Engineer: Which surface does the minibinder cover on this DUF3848 domain-containing protein from Blautia?

The target sequence is: MGVKQDYLMRMINDIVRGLALVLTGKKEVRYELPQEQERTEEENLYARILEMADRGEINEAENILLGDFPENTPDYGIMVADFYQHLDEFDDDFLEEHDYSREEILEGLESLAEEYGLTES

The starting binder is: LPPFLHRFKSRAEITAALIGIVARNFTRRLRNGELSDEDIDDYIEFLGDLIDLYLDVRERERNQ

Modelled complex:
């Protein structure tokens, strides 16, 4: 129970830190949306994705972010890492209620790390 | 689902891969003069954290 979840959260946290270091040279993911009136189209889309996740449409939000996001979006890798950090703040009951899991957060981050880490060479 | 999900069989292998990725990135940035002393300390501390995680993960998998 708590030991398993603490383990998953530790792995999630370490992958996020690794991604931040690899992508930016800084140890923390720091992604903040501008105020609504100052957002780009990509930032508006991301804000809607976060709102979808907050309503429990987690799988749908993830699919849009990973599959339908505009090409050449600035800081896309950091944005995706921020998304999974956001999901990790939900408790297990909320994730399960909406057909998602903490293991899926970890899997998403592992995939992101592999994509960016393997291309860093 | 992303095509990379099937490349690693275990969490120990994933952690070891992350150590390698971070270490290569560290070496490249260090060689290029991109890191302050604080940045170097952050990389070294994190690599230590990953090694500790790897040992934990490996022990858990051995006990299953």
């Amino acid at each position: 129970m708590g030991v398993k979840q603490d383990y998953l959260m530790r792995m999630i946290n370490d992958i996020v830190r690794g991604l931040a270091l690899v992508l930016t040279g800084k140890k923390e993911v720091r992604y903040e949306l501008p105020q609504e009136q100052e957002r780009t189209e990509e930032e508006n889309l991301y804000a809607r994705i976060l709102e979808m996740a907050d309503r429990g449409e987690i799988n749908e939000a993830e699919n849009i972010l990973l599959g339908d996001f505009p090409e050449n979006t600035p800081d896309y890798g950091i944005m995706v890492a921020d998304f999974y950090q956001h999901l990790d703040e939900f408790d297990d009951d909320f994730l399960e209620e909406h057909d998602y899991s903490r293991e899926e957060i970890l899997e998403g981050l592992e995939s992101l790390a592999e994509e960016y880490g393997l291309t860093e060479s | 689902l992303p095509p990379f999900l099937h490349r690693f069989k275990s969490r120990a292998e994933i952690t070891a891969a992350l150590i390698g990725i971070v270490a290569r990135n560290f070496t490249r940035r260090l060689r290029n003069g991109e890191l302050s002393d604080e940045d170097i300390d952050d990389y070294i501390e994190f690599l230590g954290d990953l090694i500790d995680l790897y040992l934990d993960v490996r022990e858990r998998e051995r006990n299953q």

Analyst: Its two helices cover a helical stretch and loop running from target Tyr7 to Lys27, plus a neighbouring patch from Leu106 to Glu120. The surface mixes hydrophobic and charged side chains. All structures and binding effects here, however plausible, are computed rather than measured.

Engineer: With the starting binder as the reference, what does asparagine 25 to leucine do?

Analyst: The mutant is predicted to bind worse. Binder Asn25, in the first helix, rests against target Val22 and hydrogen-bonds to its backbone. Leucine's side chain cannot make that bond, a plausible cause, though the mutant's placement is uncertain.

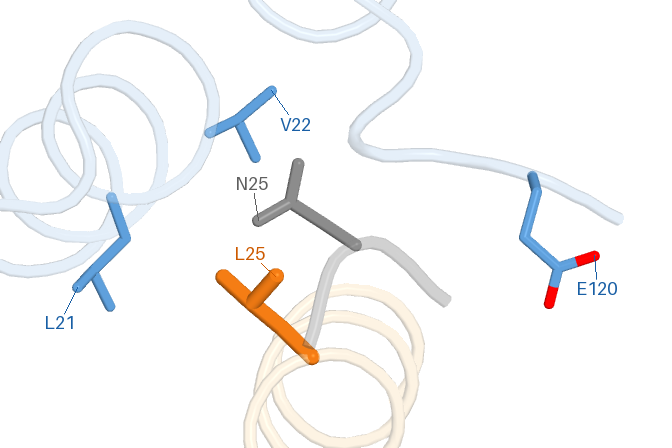
Asparagine 25 to leucine near target Leu21, Val22 and Glu120, with the old side chain gray, the new one orange and target residues blue. Each close-up shows one of several predicted models, with close polar atoms joined by dashes; the description keeps to bonds found in a majority of the models.

Engineer: And proline 2 to glutamine?

Analyst: That swap is predicted to be tolerated. Neither residue keeps hold of the target from this loop position, and the reference stays.

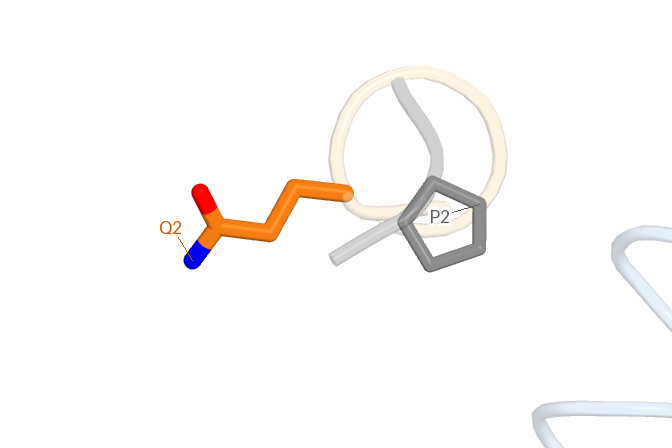
Proline 2 to glutamine, with the old binder overlaid on the new pose and no target residue nearby.

Engineer: What about arginine 11 to lysine with aspartate 42 to arginine?

Analyst: Together they are predicted to impair binding. In the first helix, binder Lys11 still touches target Met11 and Leu106 but lacks arginine's salt bridge to Glu110. In the second, Arg42 puts a positive charge beside target Lys27, where aspartate forms a bridge. Binder Asn25 and Asp39 also lose polar contacts. Either swap could be responsible.

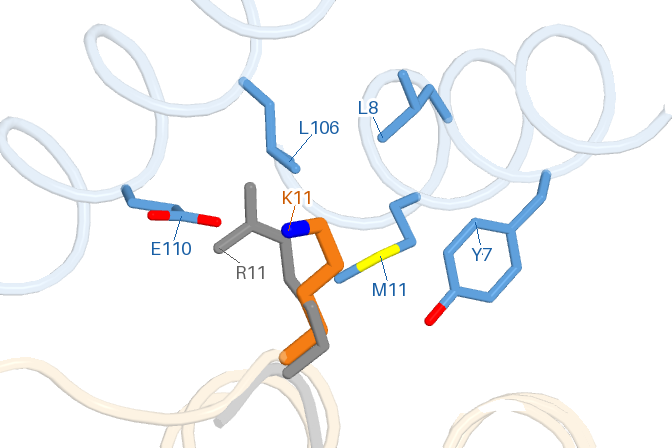
Arginine 11 to lysine among target Tyr7, Leu8, Met11, Leu106 and Glu110.

Engineer: How does phenylalanine 4 to asparagine fare?

Analyst: Predicted binding is about the same. This loop phenylalanine only grazes target Glu114, so there seems little to lose when asparagine makes no lasting contact.

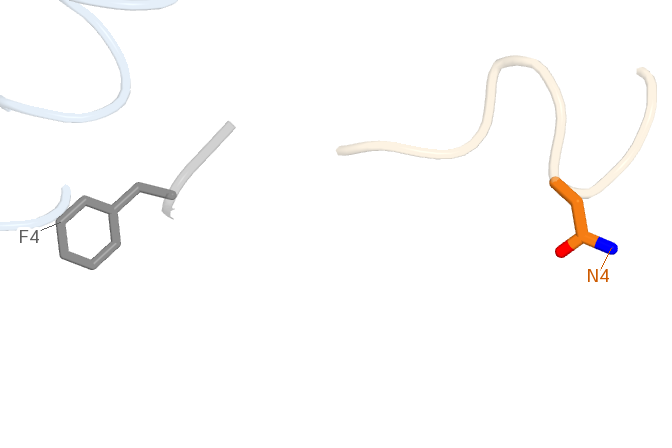
Phenylalanine 4 to asparagine, with the old binder overlaid on the new pose and no target residue nearby.

Engineer: And phenylalanine 4 to lysine with tyrosine 43 to leucine?

Analyst: This pair is predicted to be very damaging, and the mutant cannot be placed reliably. Binder Tyr43, in the second helix, lies against target Leu21 and hydrogen-bonds to its backbone. Since position 4 accepts asparagine, losing tyrosine is the likelier cause, although lysine may contribute.

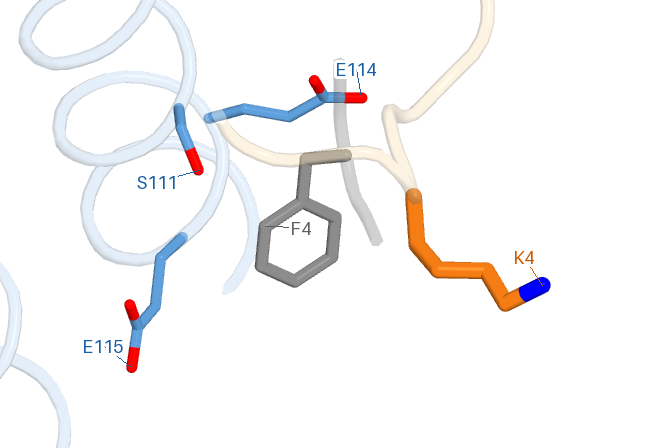
Phenylalanine 4 to lysine, overlaid on the earlier pose, near target Ser111, Glu114 and Glu115.

Engineer: What happens with isoleucine 21 to leucine?

Analyst: It is predicted to improve binding. This first-helix residue keeps its contacts with target Val22 and Gly117 and adds Leu118, so branching farther from the backbone may fit that hydrophobic patch better. Elsewhere, binder Phe4 reaches target Glu110, and binder Arg11 bridges to Glu103. This mutant becomes the reference.

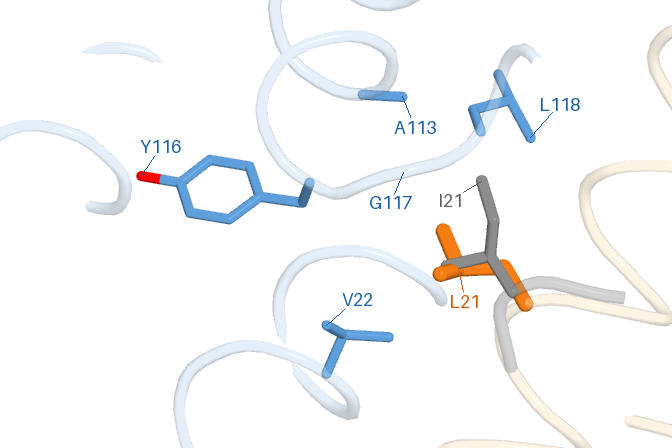
Isoleucine 21 to leucine beside target Val22, Gly117 and Leu118.

Engineer: How about leucine 1 to phenylalanine?

Analyst: The prediction is essentially unchanged. At the binder's tip, leucine has no stable partner and phenylalanine merely brushes target Ser111. Binder Arg11 loses its bridge to target Glu103 without apparent cost.

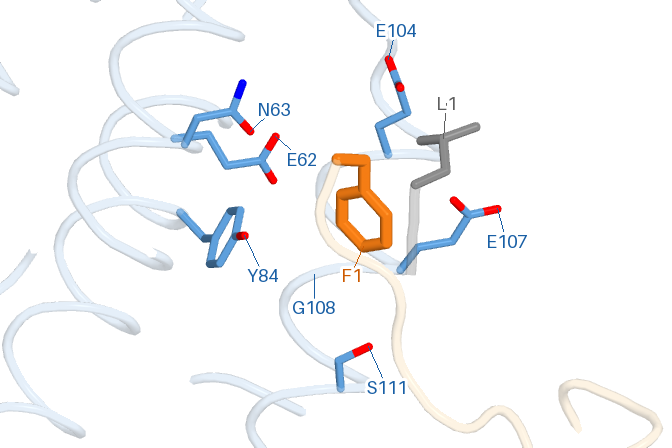
Leucine 1 to phenylalanine near target Glu107, Gly108 and Ser111.

Engineer: And the binder's valine 22 to alanine?

Analyst: That mutant is predicted to bind far worse, with no dependable placement. Valine only skims target Gly18, so the contacts do not explain so large a loss. It may support the first helix's packing within the binder.

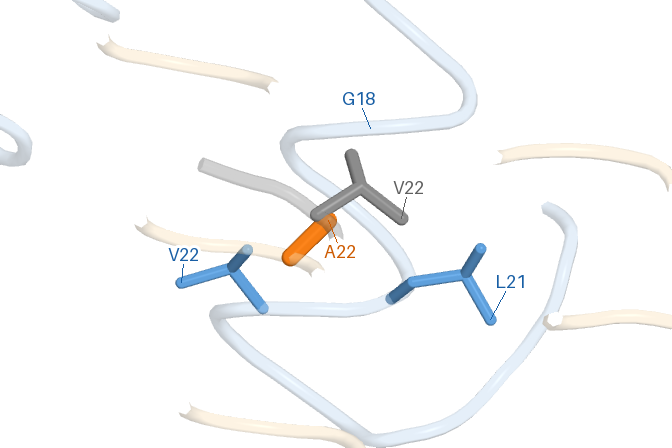
Binder valine 22 to alanine opposite target Gly18, Leu21 and Val22.

Engineer: What does aspartate 42 to leucine do?

Analyst: It is predicted to be damaging. Leucine touches target Leu21 and Lys27 but gives up the salt bridge to that lysine, and binder Asn25 loses its hydrogen bond. Added hydrophobic contact apparently cannot replace those polar links.

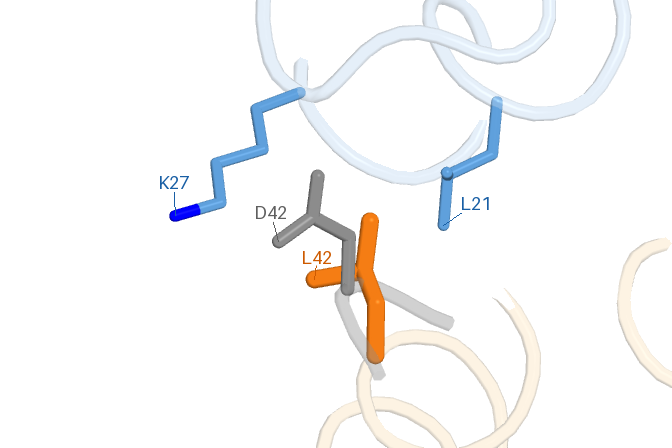
Aspartate 42 to leucine beside target Leu21 and Lys27.

Engineer: What about asparagine 25 to leucine on the present reference?

Analyst: Here it is predicted to impair binding severely. Leucine contacts target Leu21 instead of Val22, and the bonds from binder Asn25 and Arg29 to the target Val22 backbone both disappear, as does binder Asp39's bridge to Lys26. That exposed backbone seems to need polar partners.

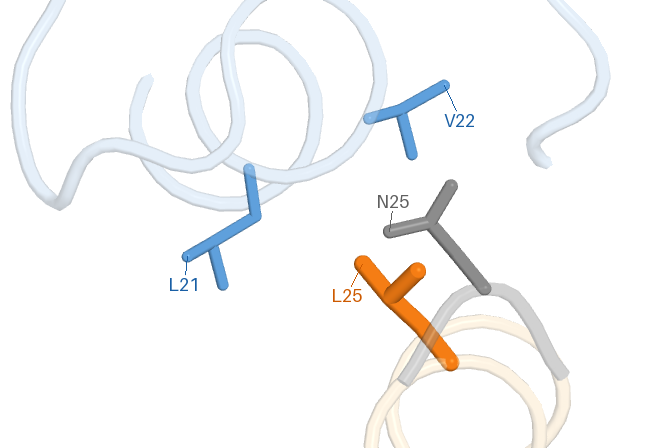
Asparagine 25 to leucine beside target Leu21 and Val22.

Engineer: And arginine 7 to asparagine?

Analyst: The swap is predicted to be neutral. This loop arginine has only glancing contact with target Glu114 and Thr119, probably why asparagine can let go of both. The reference still carries only Leu21 as a change.

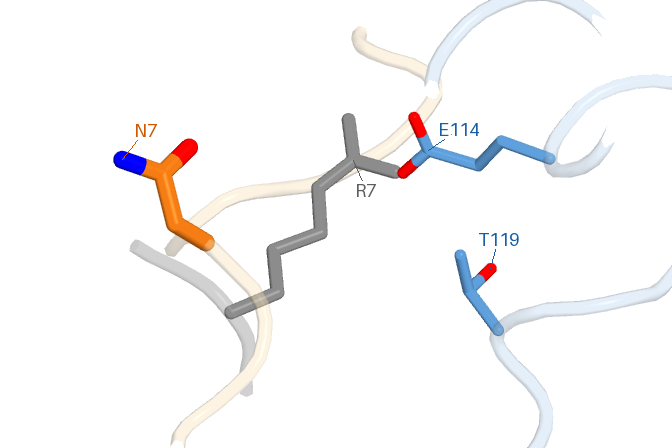
Arginine 7 to asparagine near target Glu114 and Thr119.

Engineer: How does phenylalanine 46 to valine fare?

Analyst: The mutant is predicted to bind far better and becomes the reference. From the second helix, phenylalanine touches target Asp14, Arg17, Gly18 and Leu21, while valine keeps only Arg17 and Leu21. However, binder Glu45 gains salt bridges to target Arg17 and Lys27. Removing the bulky ring may let the helix settle and those charges pair, even though binder Asp49 now approaches the like-charged target Asp14.

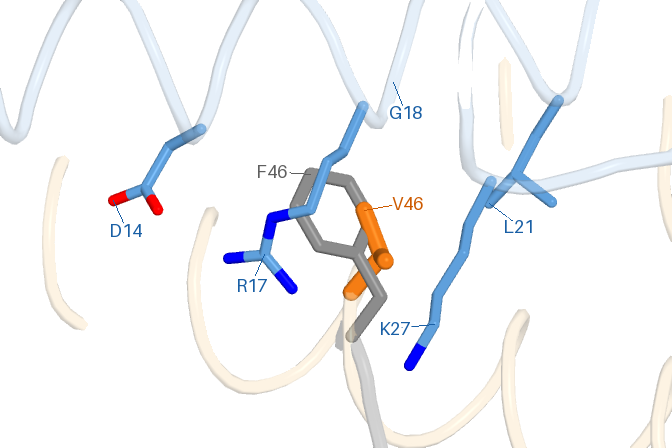
Phenylalanine 46 to valine among target Asp14, Arg17, Gly18, Leu21 and Lys27.

Engineer: What of aspartate 39 to histidine with glutamate 45 to tyrosine?

Analyst: This mutant is predicted to bind worse. Binder His39 lacks aspartate's bridge to target Lys26, and Tyr45 loses the bridges to Arg17 and Lys27. This basic patch appears to prefer acids on the second helix, though the two effects cannot be separated.

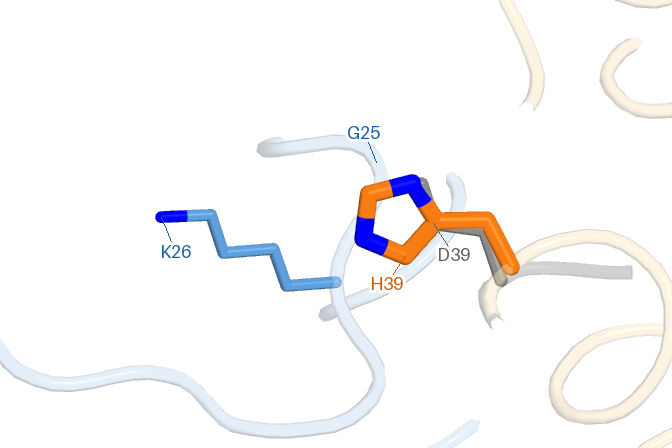
Aspartate 39 to histidine beside target Gly25 and Lys26.

Engineer: And arginine 11 to lysine alone?

Analyst: It is predicted to be tolerated. Lysine loses the bridge to target Glu103 but retains Met11, Leu106 and the Glu110 bridge. That points toward Arg42 as the trouble in the earlier pair, although the reference differs.

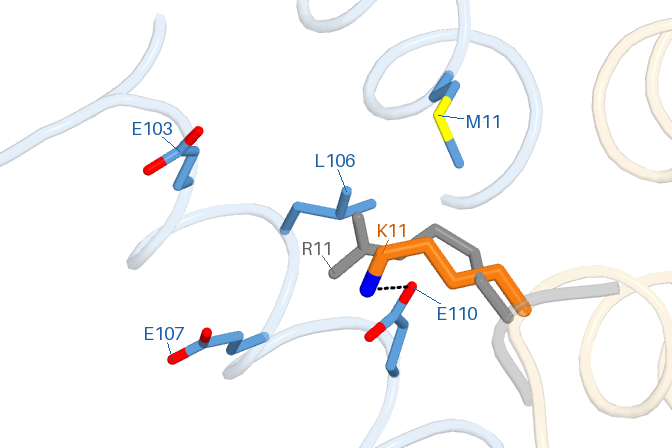
Arginine 11 to lysine among target Met11, Glu103, Leu106 and Glu110.

Engineer: What does leucine 18 to phenylalanine do?

Analyst: Predicted binding stays about level, so the reference stands. From the first helix, the ring keeps target Ile15 and adds Leu19, Glu110 and Ala113. Binder Arg11 loses its Glu110 bridge, perhaps cancelling the gain.

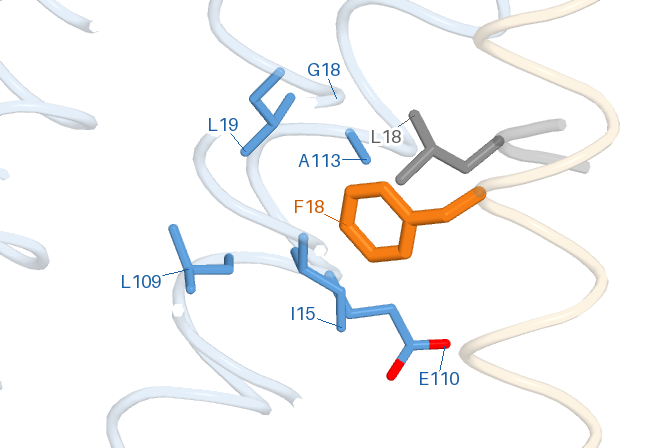
Leucine 18 to phenylalanine among target Ile15, Leu19, Glu110 and Ala113.

Engineer: How about glutamate 45 to aspartate with leucine 50 to aspartate?

Analyst: The combination is predicted to be highly damaging. The shorter binder Asp45 bridges to target Lys27 but no longer Arg17. Farther along the helix, Asp50 replaces leucine's packing against target Asp14 with a like charge. Repulsion and lost reach could both matter.

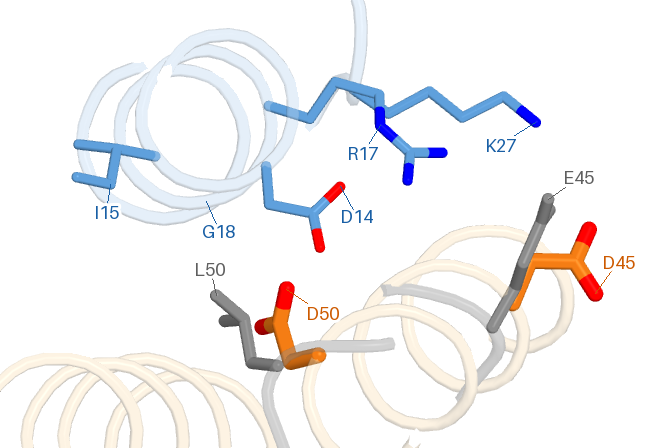
Glutamate 45 to aspartate and leucine 50 to aspartate near target Asp14, Arg17 and Lys27.

Engineer: And aspartate 56 to glutamate?

Analyst: It is predicted to bind about equally well. Either acid, late in the second helix, pairs with target Arg10, suggesting that length matters little here.

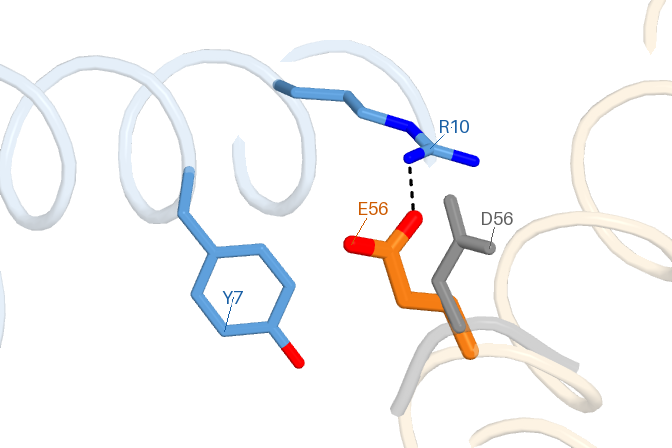
Aspartate 56 to glutamate beside target Tyr7 and Arg10.

Engineer: What about leucine 18 to phenylalanine with valine 57 to alanine?

Analyst: The pair is predicted to be tolerated, and neither is kept. Binder Phe18 adds target Glu110 and Ala113, while Ala57, in the second helix, loses valine's contact with Met11. Binder Arg11 also loses both salt bridges, so gains and losses may balance.

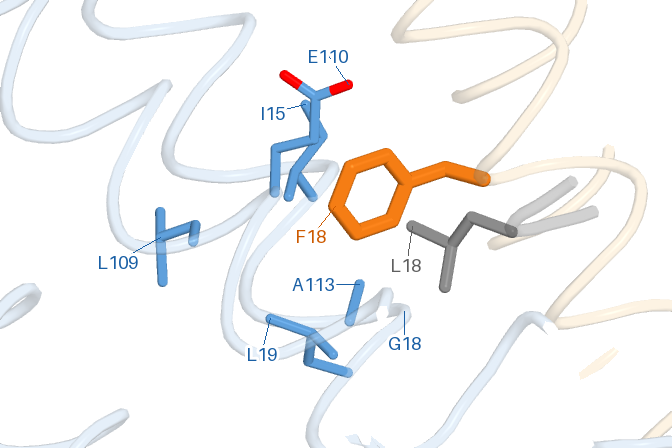
Leucine 18 to phenylalanine near target Ile15, Glu110 and Ala113.

Engineer: And isoleucine 14 to tryptophan with leucine 18 to phenylalanine?

Analyst: These swaps are predicted to be advantageous, and both are kept. Where isoleucine touches only target Glu110, the first-helix Trp14 adds Ile15, Ala113 and Leu118 and hydrogen-bonds to Glu114. Binder Phe18 extends from target Ile15 to Gly18, Leu19, Ala113 and Leu118. Because Phe18 alone changes little, tryptophan appears to supply the gain, by itself or by filling the groove together with the neighbouring ring.

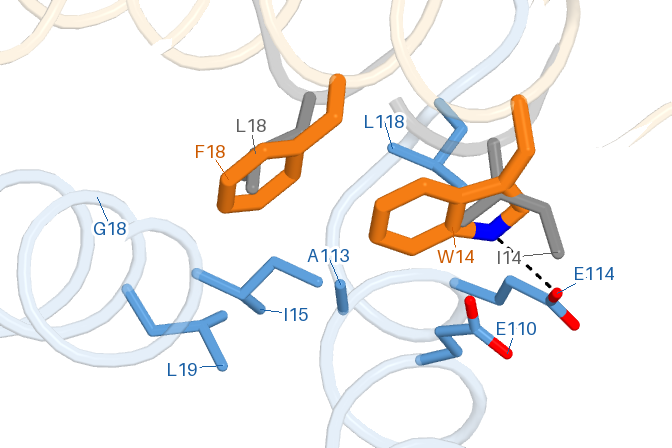
Isoleucine 14 to tryptophan and leucine 18 to phenylalanine among target Ile15, Leu19, Glu110, Ala113, Glu114 and Leu118.

Engineer: Which design ranks highest overall?

Analyst: The one carrying Trp14, Phe18, Leu21 and Val46. It is predicted to bind far better than the start, with a confidently modelled interface.

Its sequence is: LPPFLHRFKSRAEWTAAFIGLVARNFTRRLRNGELSDEDIDDYIEVLGDLIDLYLDVRERERNQ

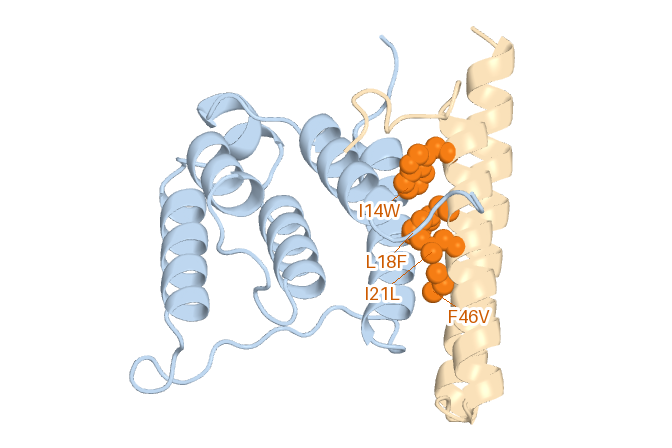
The whole final complex, with the target pale blue, the binder pale orange and side chains that differ from the start as orange spheres.

Engineer: What does this target want from a binder?

Analyst: On the binder's first helix, the predictions favor aromatic rings together at 14 and 18 and leucine at 21, covering target Ile15, Ala113 and Leu118. They also favor a positive side chain at 11, valine at 22, and Asn25 bonding alongside Arg29 to the target Val22 backbone.

On the second helix, they favor compact valine at 46 and acids at 39, 42 and 45 facing target Lys26, Lys27 and Arg17. Tyr43 and Leu50 look worth keeping, though they, like 39 and 45, change only in paired swaps. Either acid suits 56, and single swaps in the opening loop matter little.

The predictions argue against leucine at 25, alanine at 22, the bulky phenylalanine at 46, removing acids opposite the basic patch, and probably an acid at 50 beside target Asp14.